# Side-chain swaps in a minibinder against the thioesterase YciA

The target was the acyl-CoA thioesterase YciA from Aeromonadales. Its binding site comprised a helix, an exposed β-strand and the loops around them.

Target sequence: MTDIKNVDEVPAEKPRGMLMLRTLTMPADANPNGDVFGGWLMSQLDAAGAMMAYELCRGKVVTVAVDEIVFRNPVHVGDVVCVYCRVIHVGNTSLKIQLQMWTKHNDEARTSRVKVTECGITYVAVDDNGVKRHLPRELVEHKDELILNGYESMYSGNSQYECY

Starting minibinder, 86 residues: MKIKVITYLLFEKDGKKIEIYFMRYERDDGVIKYVAASVDYGNGYLVRTYQFDEERDAEEKFLKFVREAEAKGYELKEKKENQYYD

Co-folded model of the target and the binder:
Amino acid sequence: MTDIKNVDEVPAEKPRGMLMLRTLTMPADANPNGDVFGGWLMSQLDAAGAMMAYELCRGKVVTVAVDEIVFRNPVHVGDVVCVYCRVIHVGNTSLKIQLQMWTKHNDEARTSRVKVTECGITYVAVDDNGVKRHLPRELVEHKDELILNGYESMYSGNSQYECY
Amino acid sequence: MKIKVITYLLFEKDGKKIEIYFMRYERDDGVIKYVAASVDYGNGYLVRTYQFDEERDAEEKFLKFVREAEAKGYELKEKKENQYYD
């Protein structure tokens, strides 16, 4: 095993970004065919992105309307859904987050996860009255580092956001 | 998360199915969004989902999905309205 690790670790696609949401699907989330319906999945994608955006923008964010999201792999009742997020663009009042949704089948915890979809969602920072506001100066000043090295780079490489 | 399926439609043709959803969700922080989605089982599994700020825009996309299914010769077999999920 340890002698031939490189053979056992053939590069496979892995989730990109920080895990922002991990949840077990429930029977109430299922469509009539027993699969979890896309609208519920969309709401989970939005919620996950909003959590990262809230932290970075230091306040309330609203979601810009999302163009088509395509799911080519079903999510079944009993699957664990994981949403990974990373920032791919920082504007004056908004940021765009790339989201990847992956599932893990209930009875194969050690196997590779299945990628369900990947999309981008733009979040706009707003104040308590819903009025658009500028992003924190610290975020804007470090945007290239954030985009290149990920969410945790905003905090000196500390992994504190992974503990949430 | 509060979810309302405003309209669900099931279309069928020759044993193949398309489901079309018009729905609303409310995020725990109070943000409300509207969704139109098409689930096509005909050539494998394909879900197309669009999210909007306004109910009318989602309804328009939902109706476009309906017209697409009809243009492919699918027939409406089931309709459900106002289903709630917590």
């Amino acid at each position: 095993m340890t002698d031939i690790k490189n053979v056992d670790e053939v590069p496979a696609e892995k989730p990109r970004g920080m895990l922002m949401l991990r949840t077990l699907t429930m029977p109430a989330d299922a469509n009539p065919n027993g699969d979890v319906f896309g609208g519920w999945l969309m709401s989970q994608l939005d919620a996950a992105g909003a959590m990262m955006a809230y932290e970075l923008c230091r306040g309330k964010v609203v979601t810009v309307a999302v163009d088509e999201i395509v799911f080519r792999n079903p999510v079944h009742v009993g699957d664990v859904v994981c949403v990974y997020c990373r920032v791919i663009h920082v504007g004056n009042t908004s940021l765009k987050i790339q989201l990847q949704m992956w599932t893990k089948h209930n009875d194969e915890a050690r196997t590779s996860r299945v990628k369900v979809t990947e999309c981008g969602i733009t979040y706009v920072a707003v104040d308590d009255n819903g009025v658009k506001r500028h992003l924190p100066r610290e975020l804007v000043e470090h945007k290239d580092e954030l985009i290149l090295n990920g969410y945790e780079s905003m905090y000196s490489g500390n992994s504190q956001y992974e503990c949430y | 998360m509060k979810i309302k399926v405003i309209t669900y439609l099931l279309f069928e043709k020759d044993g193949k199915k398309i489901e079309i959803y018009f729905m609303r969700y409310e995020r725990d922080d109070g943000v409300i969004k509207y969704v139109a989605a098409s689930v096509d089982y005909g050539n494998g599994y394909l879900v197309r989902t669009y999210q909007f700020d306004e109910e009318r825009d989602a309804e328009e996309k939902f109706l476009k999905f309906v017209r697409e299914a009809e243009a492919k010769g699918y027939e409406l077999k089931e309709k459900k309205e106002n289903q709630y999920y917590d």

The target helix presented Gly38, Gly39, Met42, Ser43 and Asp46, while the target strand ran through Ile69 and Phe71 into a loop at Arg72, Asn73 and Pro74. The binder's sheet covered the helix, and its fourth strand paired with the target strand. All structures were computed, and every change in binding was a prediction rather than a measurement.

## Tyr25→Val

Swapping Tyr25→Val in the binder's second strand was predicted to weaken binding greatly. The tyrosine had rested against target Ser43 and hydrogen-bonded to target Asp46, whereas the variant could not be placed reliably. Valine lacks both the reach and the hydroxyl, which may have mattered in this background.

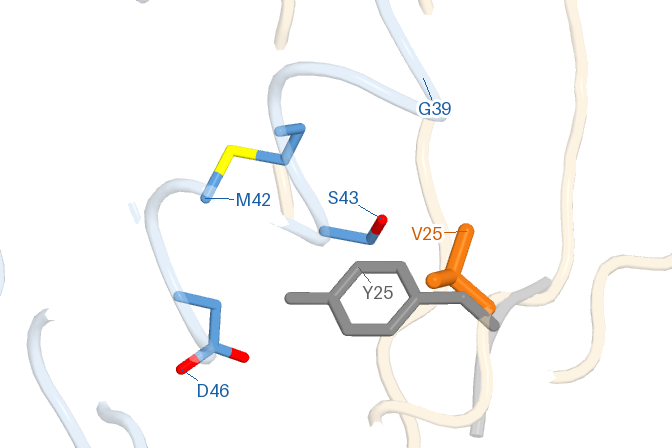
Tyr25→Val is overlaid on the earlier pose, with the old side chain gray, the new one orange, and target Gly39, Met42, Ser43 and Asp46 blue. These views use one predicted model apiece and draw its polar contacts as dashes; only those that persist from model to model count as bonds in the text.

## Arg27→Tyr and Leu46→Glu

Together, Arg27→Tyr and Leu46→Glu badly underperformed the starting design in silico. Binder Arg27, on the second strand, had formed a salt bridge with target Asp46 and hydrogen bonds to target Thr63 and the Val61 backbone. Binder Leu46, on the fourth, had touched target Arg72. No dependable pose emerged, so the lost charge pair remained only a plausible cause.

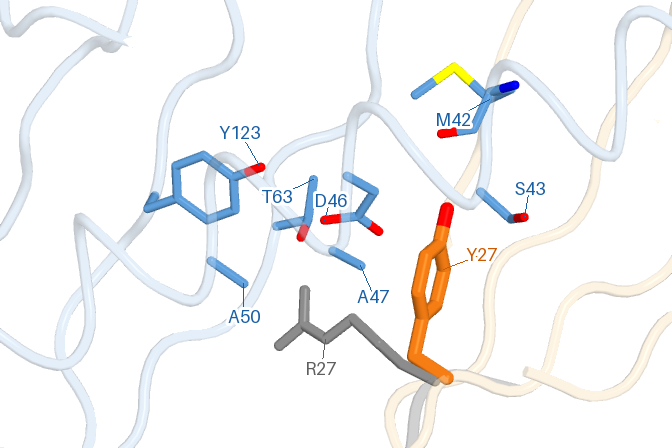
Arg27→Tyr is superimposed on the earlier pose near target Asp46, Ala50 and Thr63.

## Tyr45→Ser

With Tyr45→Ser, the modelled interaction became much weaker. From a binder loop, the ring had lain against target Arg72, Asn73 and Pro74. The variant had no convincing placement, probably because serine was too small to cover that surface.

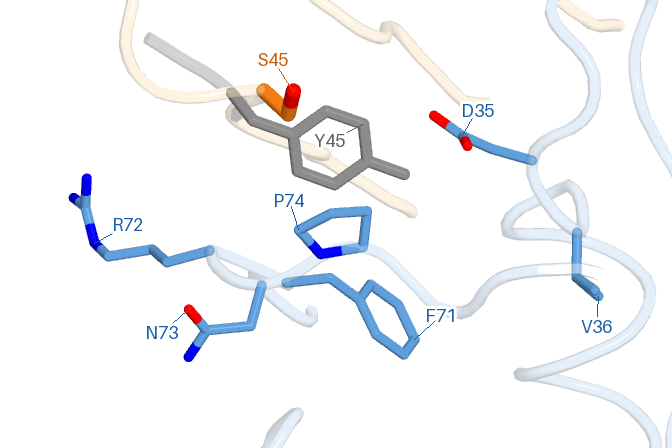
Tyr45→Ser is laid onto the earlier pose beside target Arg72, Asn73 and Pro74.

## Val47→Met

The fourth-strand swap Val47→Met was predicted to stabilize the complex, and this variant became the running best. Methionine kept the packing and backbone hydrogen bond with target Phe71 and also reached target Gly38, plausibly filling space beside the glycine.

Elsewhere, binder Val35, Tyr41 and Tyr45 gained contacts with target Gly39, Asp35 and Phe71, respectively. Binder Tyr25 lost its hold on target Asp46, and binder Arg27 its hydrogen bond to target Thr63.

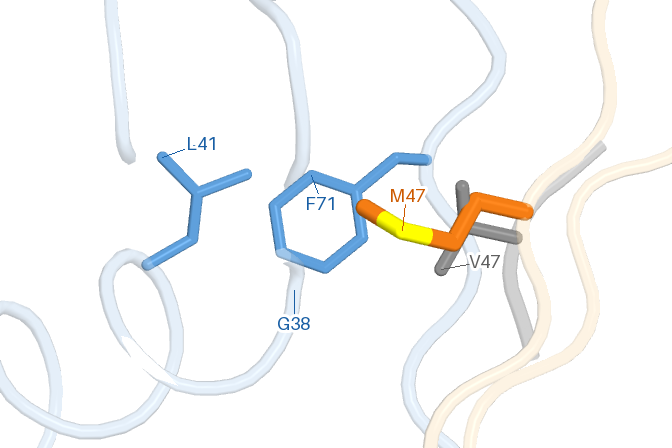
Val47→Met is shown with target Gly38, Leu41 and Phe71.

## Tyr25→Val and Thr49→Val

Combining Tyr25→Val with Thr49→Val was predicted to strengthen binding greatly, and both were carried forward with Met47. Binder Val25 kept contact with target Gly39 but gave up Met42 and Ser43. Binder Val49 retained backbone pairing with target Ile69 and packing against Phe71, while exchanging target Met42 for Gly38.

A methyl in place of threonine's hydroxyl probably suited this nonpolar patch. Binder Tyr25 may also have become dispensable once its hydrogen bond was gone, although neither swap was isolated in this background.

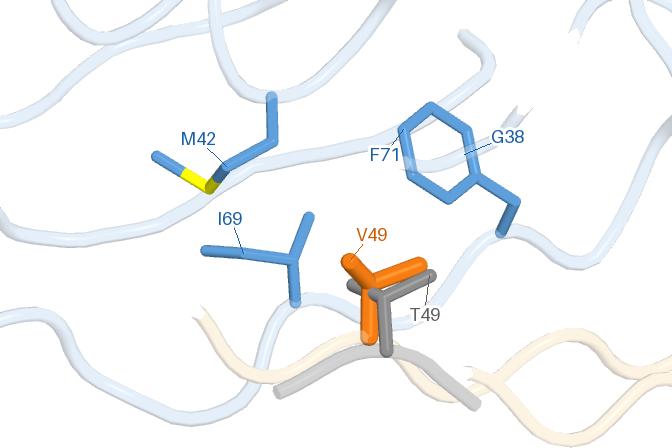
Thr49→Val appears among target Gly38, Met42, Ile69 and Phe71.

## Met1→Val and Val49→Asn

The variant with Met1→Val and Val49→Asn underperformed the running best in silico. At the binder's N-terminus, valine still touched target Trp40 but no longer Ser43. Binder Asn49 added a hydrogen bond to the target Ile69 backbone and traded target Gly38 and Phe71 for Met42. Burying a polar amide may have cost more than that bond returned.

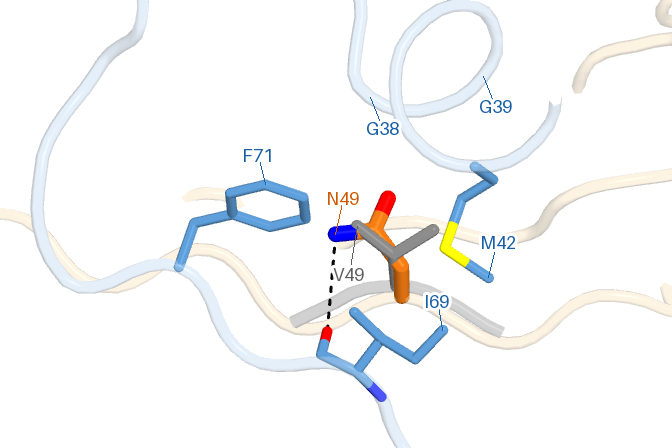
Val49→Asn is drawn with target Gly38, Met42, Ile69 and Phe71.

## Gln51→Lys

On the fourth strand, Gln51→Lys was predicted to destabilize the complex severely. Lysine stayed against target Met42 and replaced a hydrogen bond to target Asp46 with a salt bridge, while binder Arg27 lost its packing on that aspartate. Another positive charge may have competed with the arginine or been costly to bury.

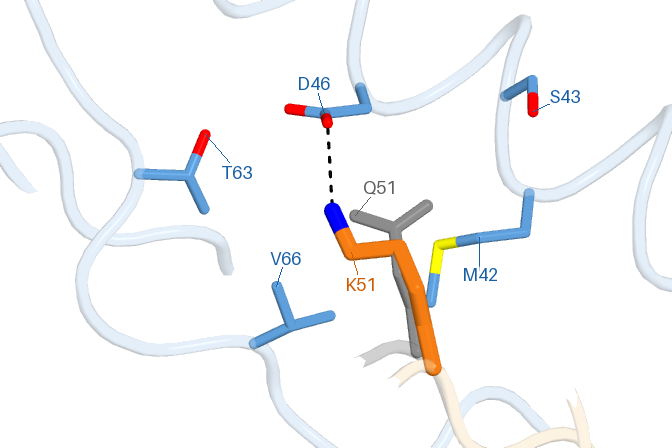
Gln51→Lys is shown near target Met42, Asp46 and Val66.

## Arg27→Asp and Tyr45→Ser

Modelled binding was far weaker after Arg27→Asp and Tyr45→Ser, and the pose was uncertain. The first swap put a negative charge where arginine had paired with target Asp46, and the second removed the ring spanning target Phe71 to Pro74. The serine had already been damaging alone, so the aspartate's share was unclear.

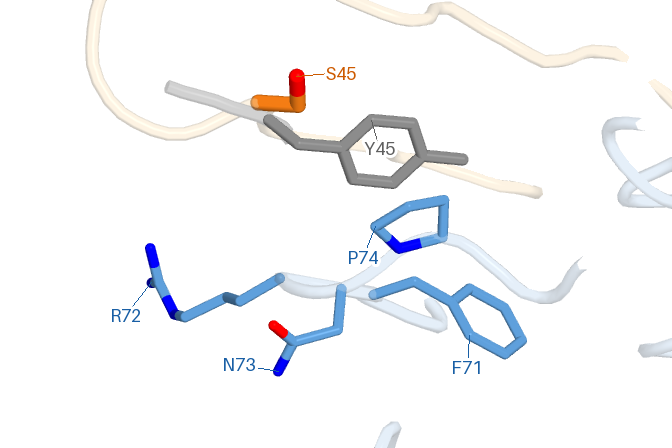
Tyr45→Ser is overlaid on the earlier pose with target Phe71, Arg72, Asn73 and Pro74.

## Arg27→His and Gln51→Leu

Pairing Arg27→His with Gln51→Leu was predicted to weaken binding. The histidine touched target Ser43, and the leucine lay against target Met42 and Asp46. That carboxylate thus lost both its salt bridge and its hydrogen bond, which new packing between binder Val49 and target Met42 apparently could not offset.

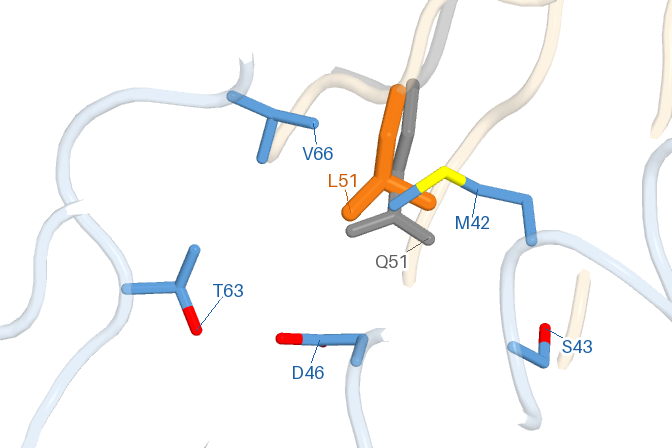
Gln51→Leu appears beside target Met42, Ser43 and Asp46.

## Phe22→Leu and Tyr45→Gly

In silico, Phe22→Leu with Tyr45→Gly underperformed the running best by a wide margin. Binder position 22, on the second strand, made no lasting target contact with either side chain. Binder Gly45 only grazed target Phe71, though binder Leu46 gained target Val70. The missing ring was the likelier cause, but an effect of Leu22 on the binder's fold could not be excluded.

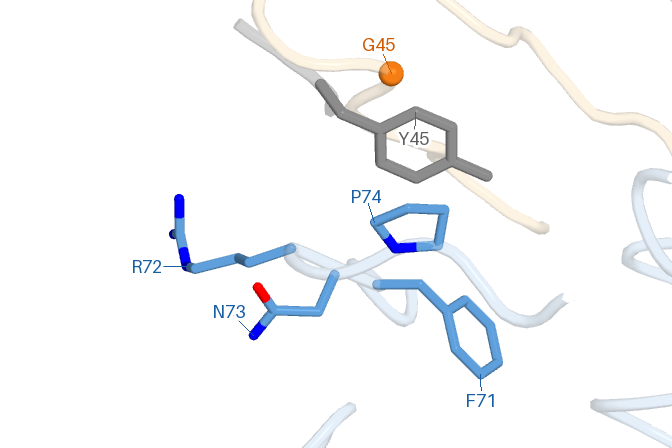
Tyr45→Gly is shown with target Phe71, Arg72, Asn73 and Pro74.

## Leu46→Lys

The lone swap Leu46→Lys made the modelled interaction much weaker. Leucine had leaned on target Arg72, so lysine probably brought like charges together. Without a trustworthy pose, that repulsion remained an inference.

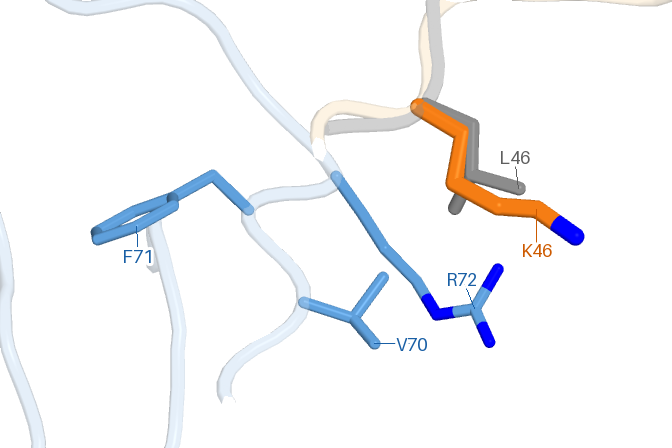
Leu46→Lys is drawn near target Val70, Phe71 and Arg72.

## Tyr45→Ser and Val49→Ile

Introducing Tyr45→Ser and Val49→Ile was predicted to destabilize the complex greatly, leaving no reliable binding geometry. Isoleucine added bulk where binder Val49 had met target Gly38 and Phe71. Losing the tyrosine could have explained the result by itself, so the variant said little about isoleucine.

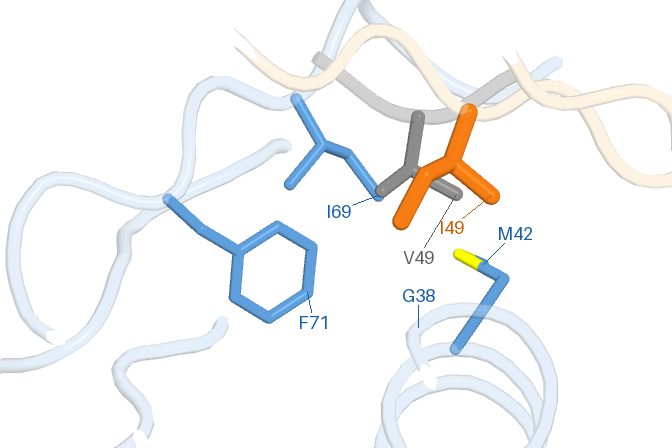
Val49→Ile appears with target Gly38, Met42, Ile69 and Phe71.

## Leu46→Glu and Tyr50→Val

The fourth-strand pair Leu46→Glu and Tyr50→Val outperformed the running best in silico, and both swaps were kept. Binder Glu46 formed a salt bridge with target Arg72 and touched target Val70. Binder Val50 stayed against target Glu68 without the tyrosine's hydrogen bond, and Lys61 on the binder's helix gained a salt bridge to that glutamate. The smaller side chain may have let the lysine approach, but either swap could have supplied the gain.

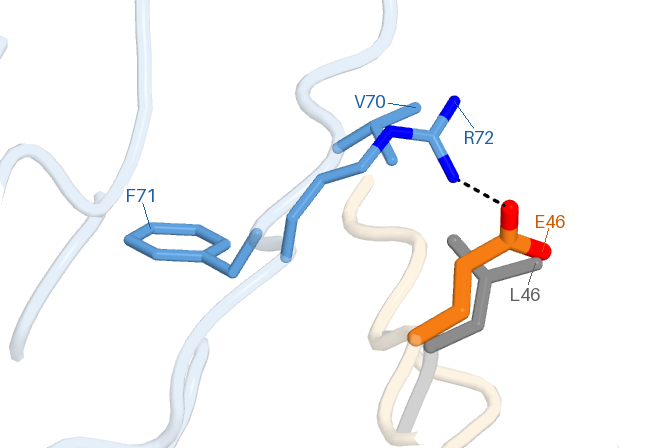
Leu46→Glu is shown beside target Val70, Phe71 and Arg72.

## Tyr45→Gly and Gln51→Arg

Predicted binding weakened sharply with Tyr45→Gly and Gln51→Arg, and the binder could not be positioned with confidence. Glycine removed the ring that had covered the target loop, while arginine replaced a neutral partner of target Asp46 with a charged one. Both resembled earlier unfavorable changes, and both may have contributed.

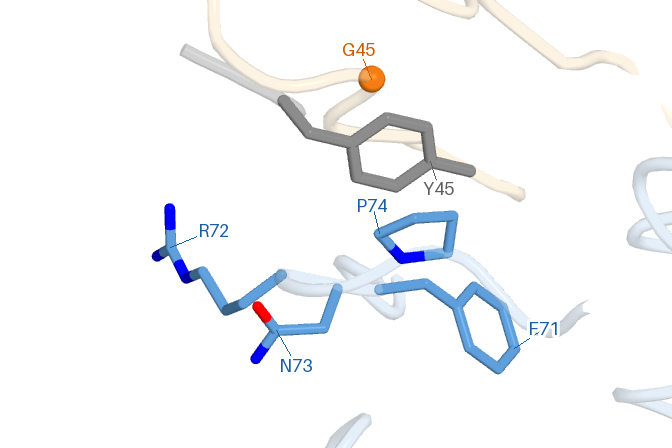
Tyr45→Gly is drawn alongside target Phe71 through Pro74.

## Val25→Tyr and Val49→Met

The combination of Val25→Tyr and Val49→Met was predicted to destabilize the complex substantially. Both larger side chains reached target Met42, and the tyrosine also met target Ser43. Binder Arg27, however, lost its contacts with that serine and its packing on target Asp46. The added bulk may have displaced the arginine.

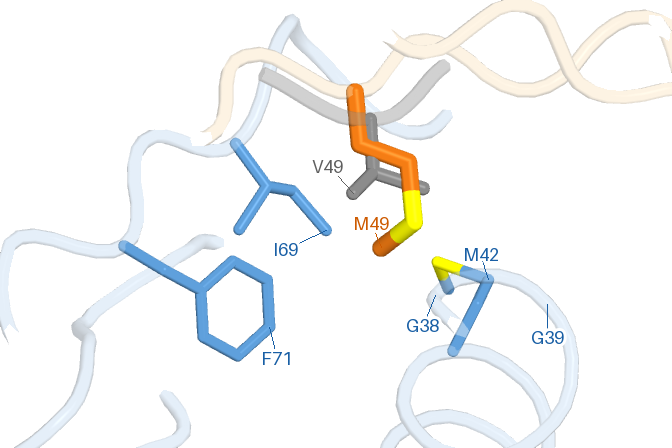
Val49→Met appears among target Gly38, Met42, Ile69 and Phe71.

## Val25→Asn and Tyr45→Met

After Val25→Asn and Tyr45→Met, the modelled interaction was far weaker. Asparagine merely brushed target Gly39 and Trp40, and methionine covered target Arg72 to Pro74 but missed Phe71. Binder Met1 and Arg27 also lost packing on the target helix. A looser fit at either swapped position could have been responsible.

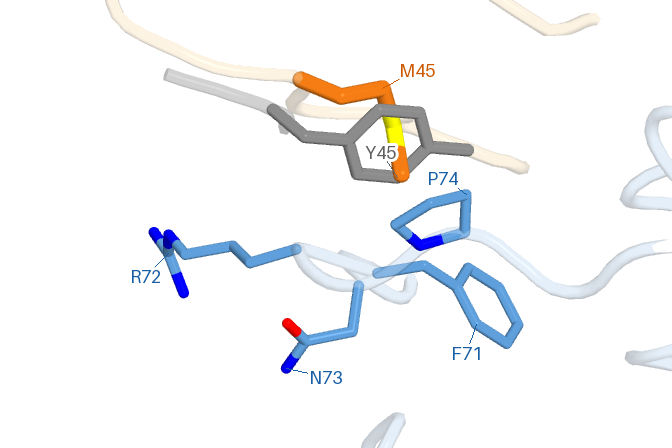
Tyr45→Met is shown with target Phe71, Arg72, Asn73 and Pro74.

## Glu46→Ile

Predicted binding was essentially unchanged by Glu46→Ile, so the running best kept its glutamate. Isoleucine gave up the salt bridge and made only glancing contact with target Val70, Phe71 and Arg72. This suggested that the bridge added little, and that binder Val50 may have mattered more in the earlier pair.

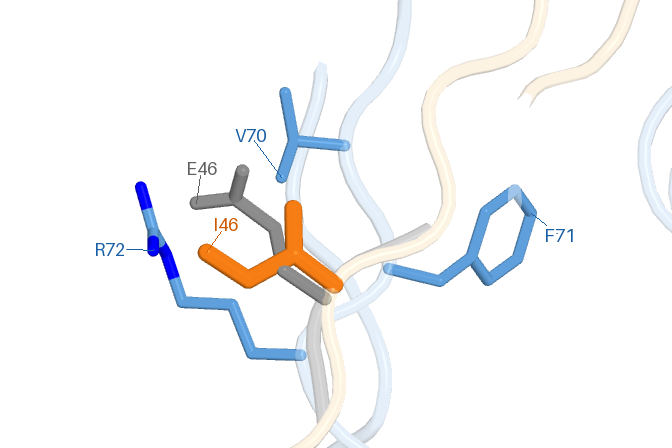
Glu46→Ile is drawn beside target Val70, Phe71 and Arg72.

## Val35→Gln and Val50→Arg

A variant carrying Val35→Gln and Val50→Arg underperformed in silico. Binder Gln35, on the third strand, hydrogen-bonded to the target backbone at Gly39, and binder Arg50 did so at Val66 while lying against target Asp67 and Glu68. Meanwhile, binder Val25 lost target Gly39 and binder Arg27 lost target Ser43. The new polar contacts apparently did not repay the disturbed fit along the helix.

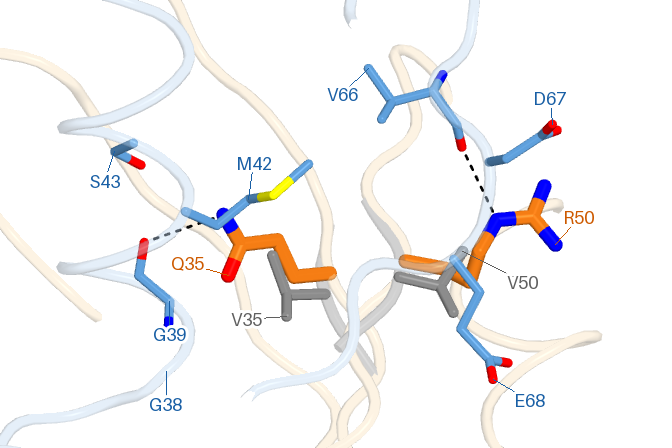
Val50→Arg and Val35→Gln appear with target Gly39, Val66, Asp67 and Glu68.

## The resulting design and the target's preferences

The best design overall carried Tyr25→Val, Leu46→Glu, Val47→Met, Thr49→Val and Tyr50→Val. It was predicted to bind far more strongly than the start, with a confidently modelled interface.

Final sequence: MKIKVITYLLFEKDGKKIEIYFMRVERDDGVIKYVAASVDYGNGYEMRVVQFDEERDAEEKFLKFVREAEAKGYELKEKKENQYYD

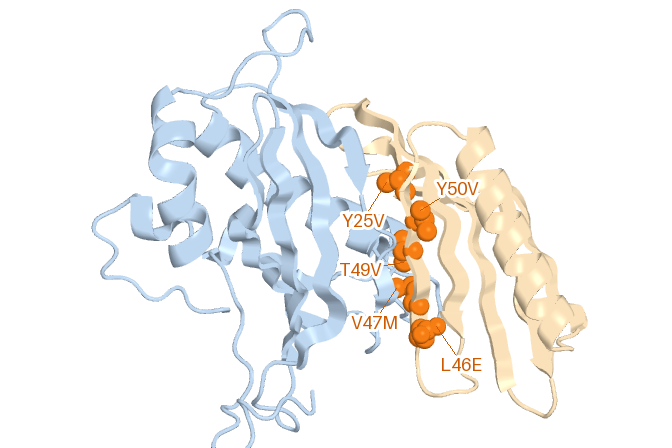
The whole final complex is shown with the target pale blue, the binder pale orange and the side chains that differ from the start as orange spheres.

The predictions favored a binder strand paired with target Ile69 and Phe71, with nonpolar Met47 and Val49 on the binder filling in toward target Gly38. They also favored tyrosine at binder position 45, since every variant that replaced it fared far worse. Compact valines at binder positions 25, 35, 49 and 50 did better than bulkier or polar alternatives, though only combined swaps supported this, and Val25 was favorable only alongside Met47 and Val49.

Around target Asp46, the preferred binder partners were Arg27 and a neutral Gln51, and a positive charge at position 51 was something to avoid. Binder position 46 accepted glutamate or a branched nonpolar residue, but lysine beside target Arg72 was disfavored. Extra hydrogen bonds and salt bridges were no guarantee of stronger predicted binding, especially when existing packing was lost with them.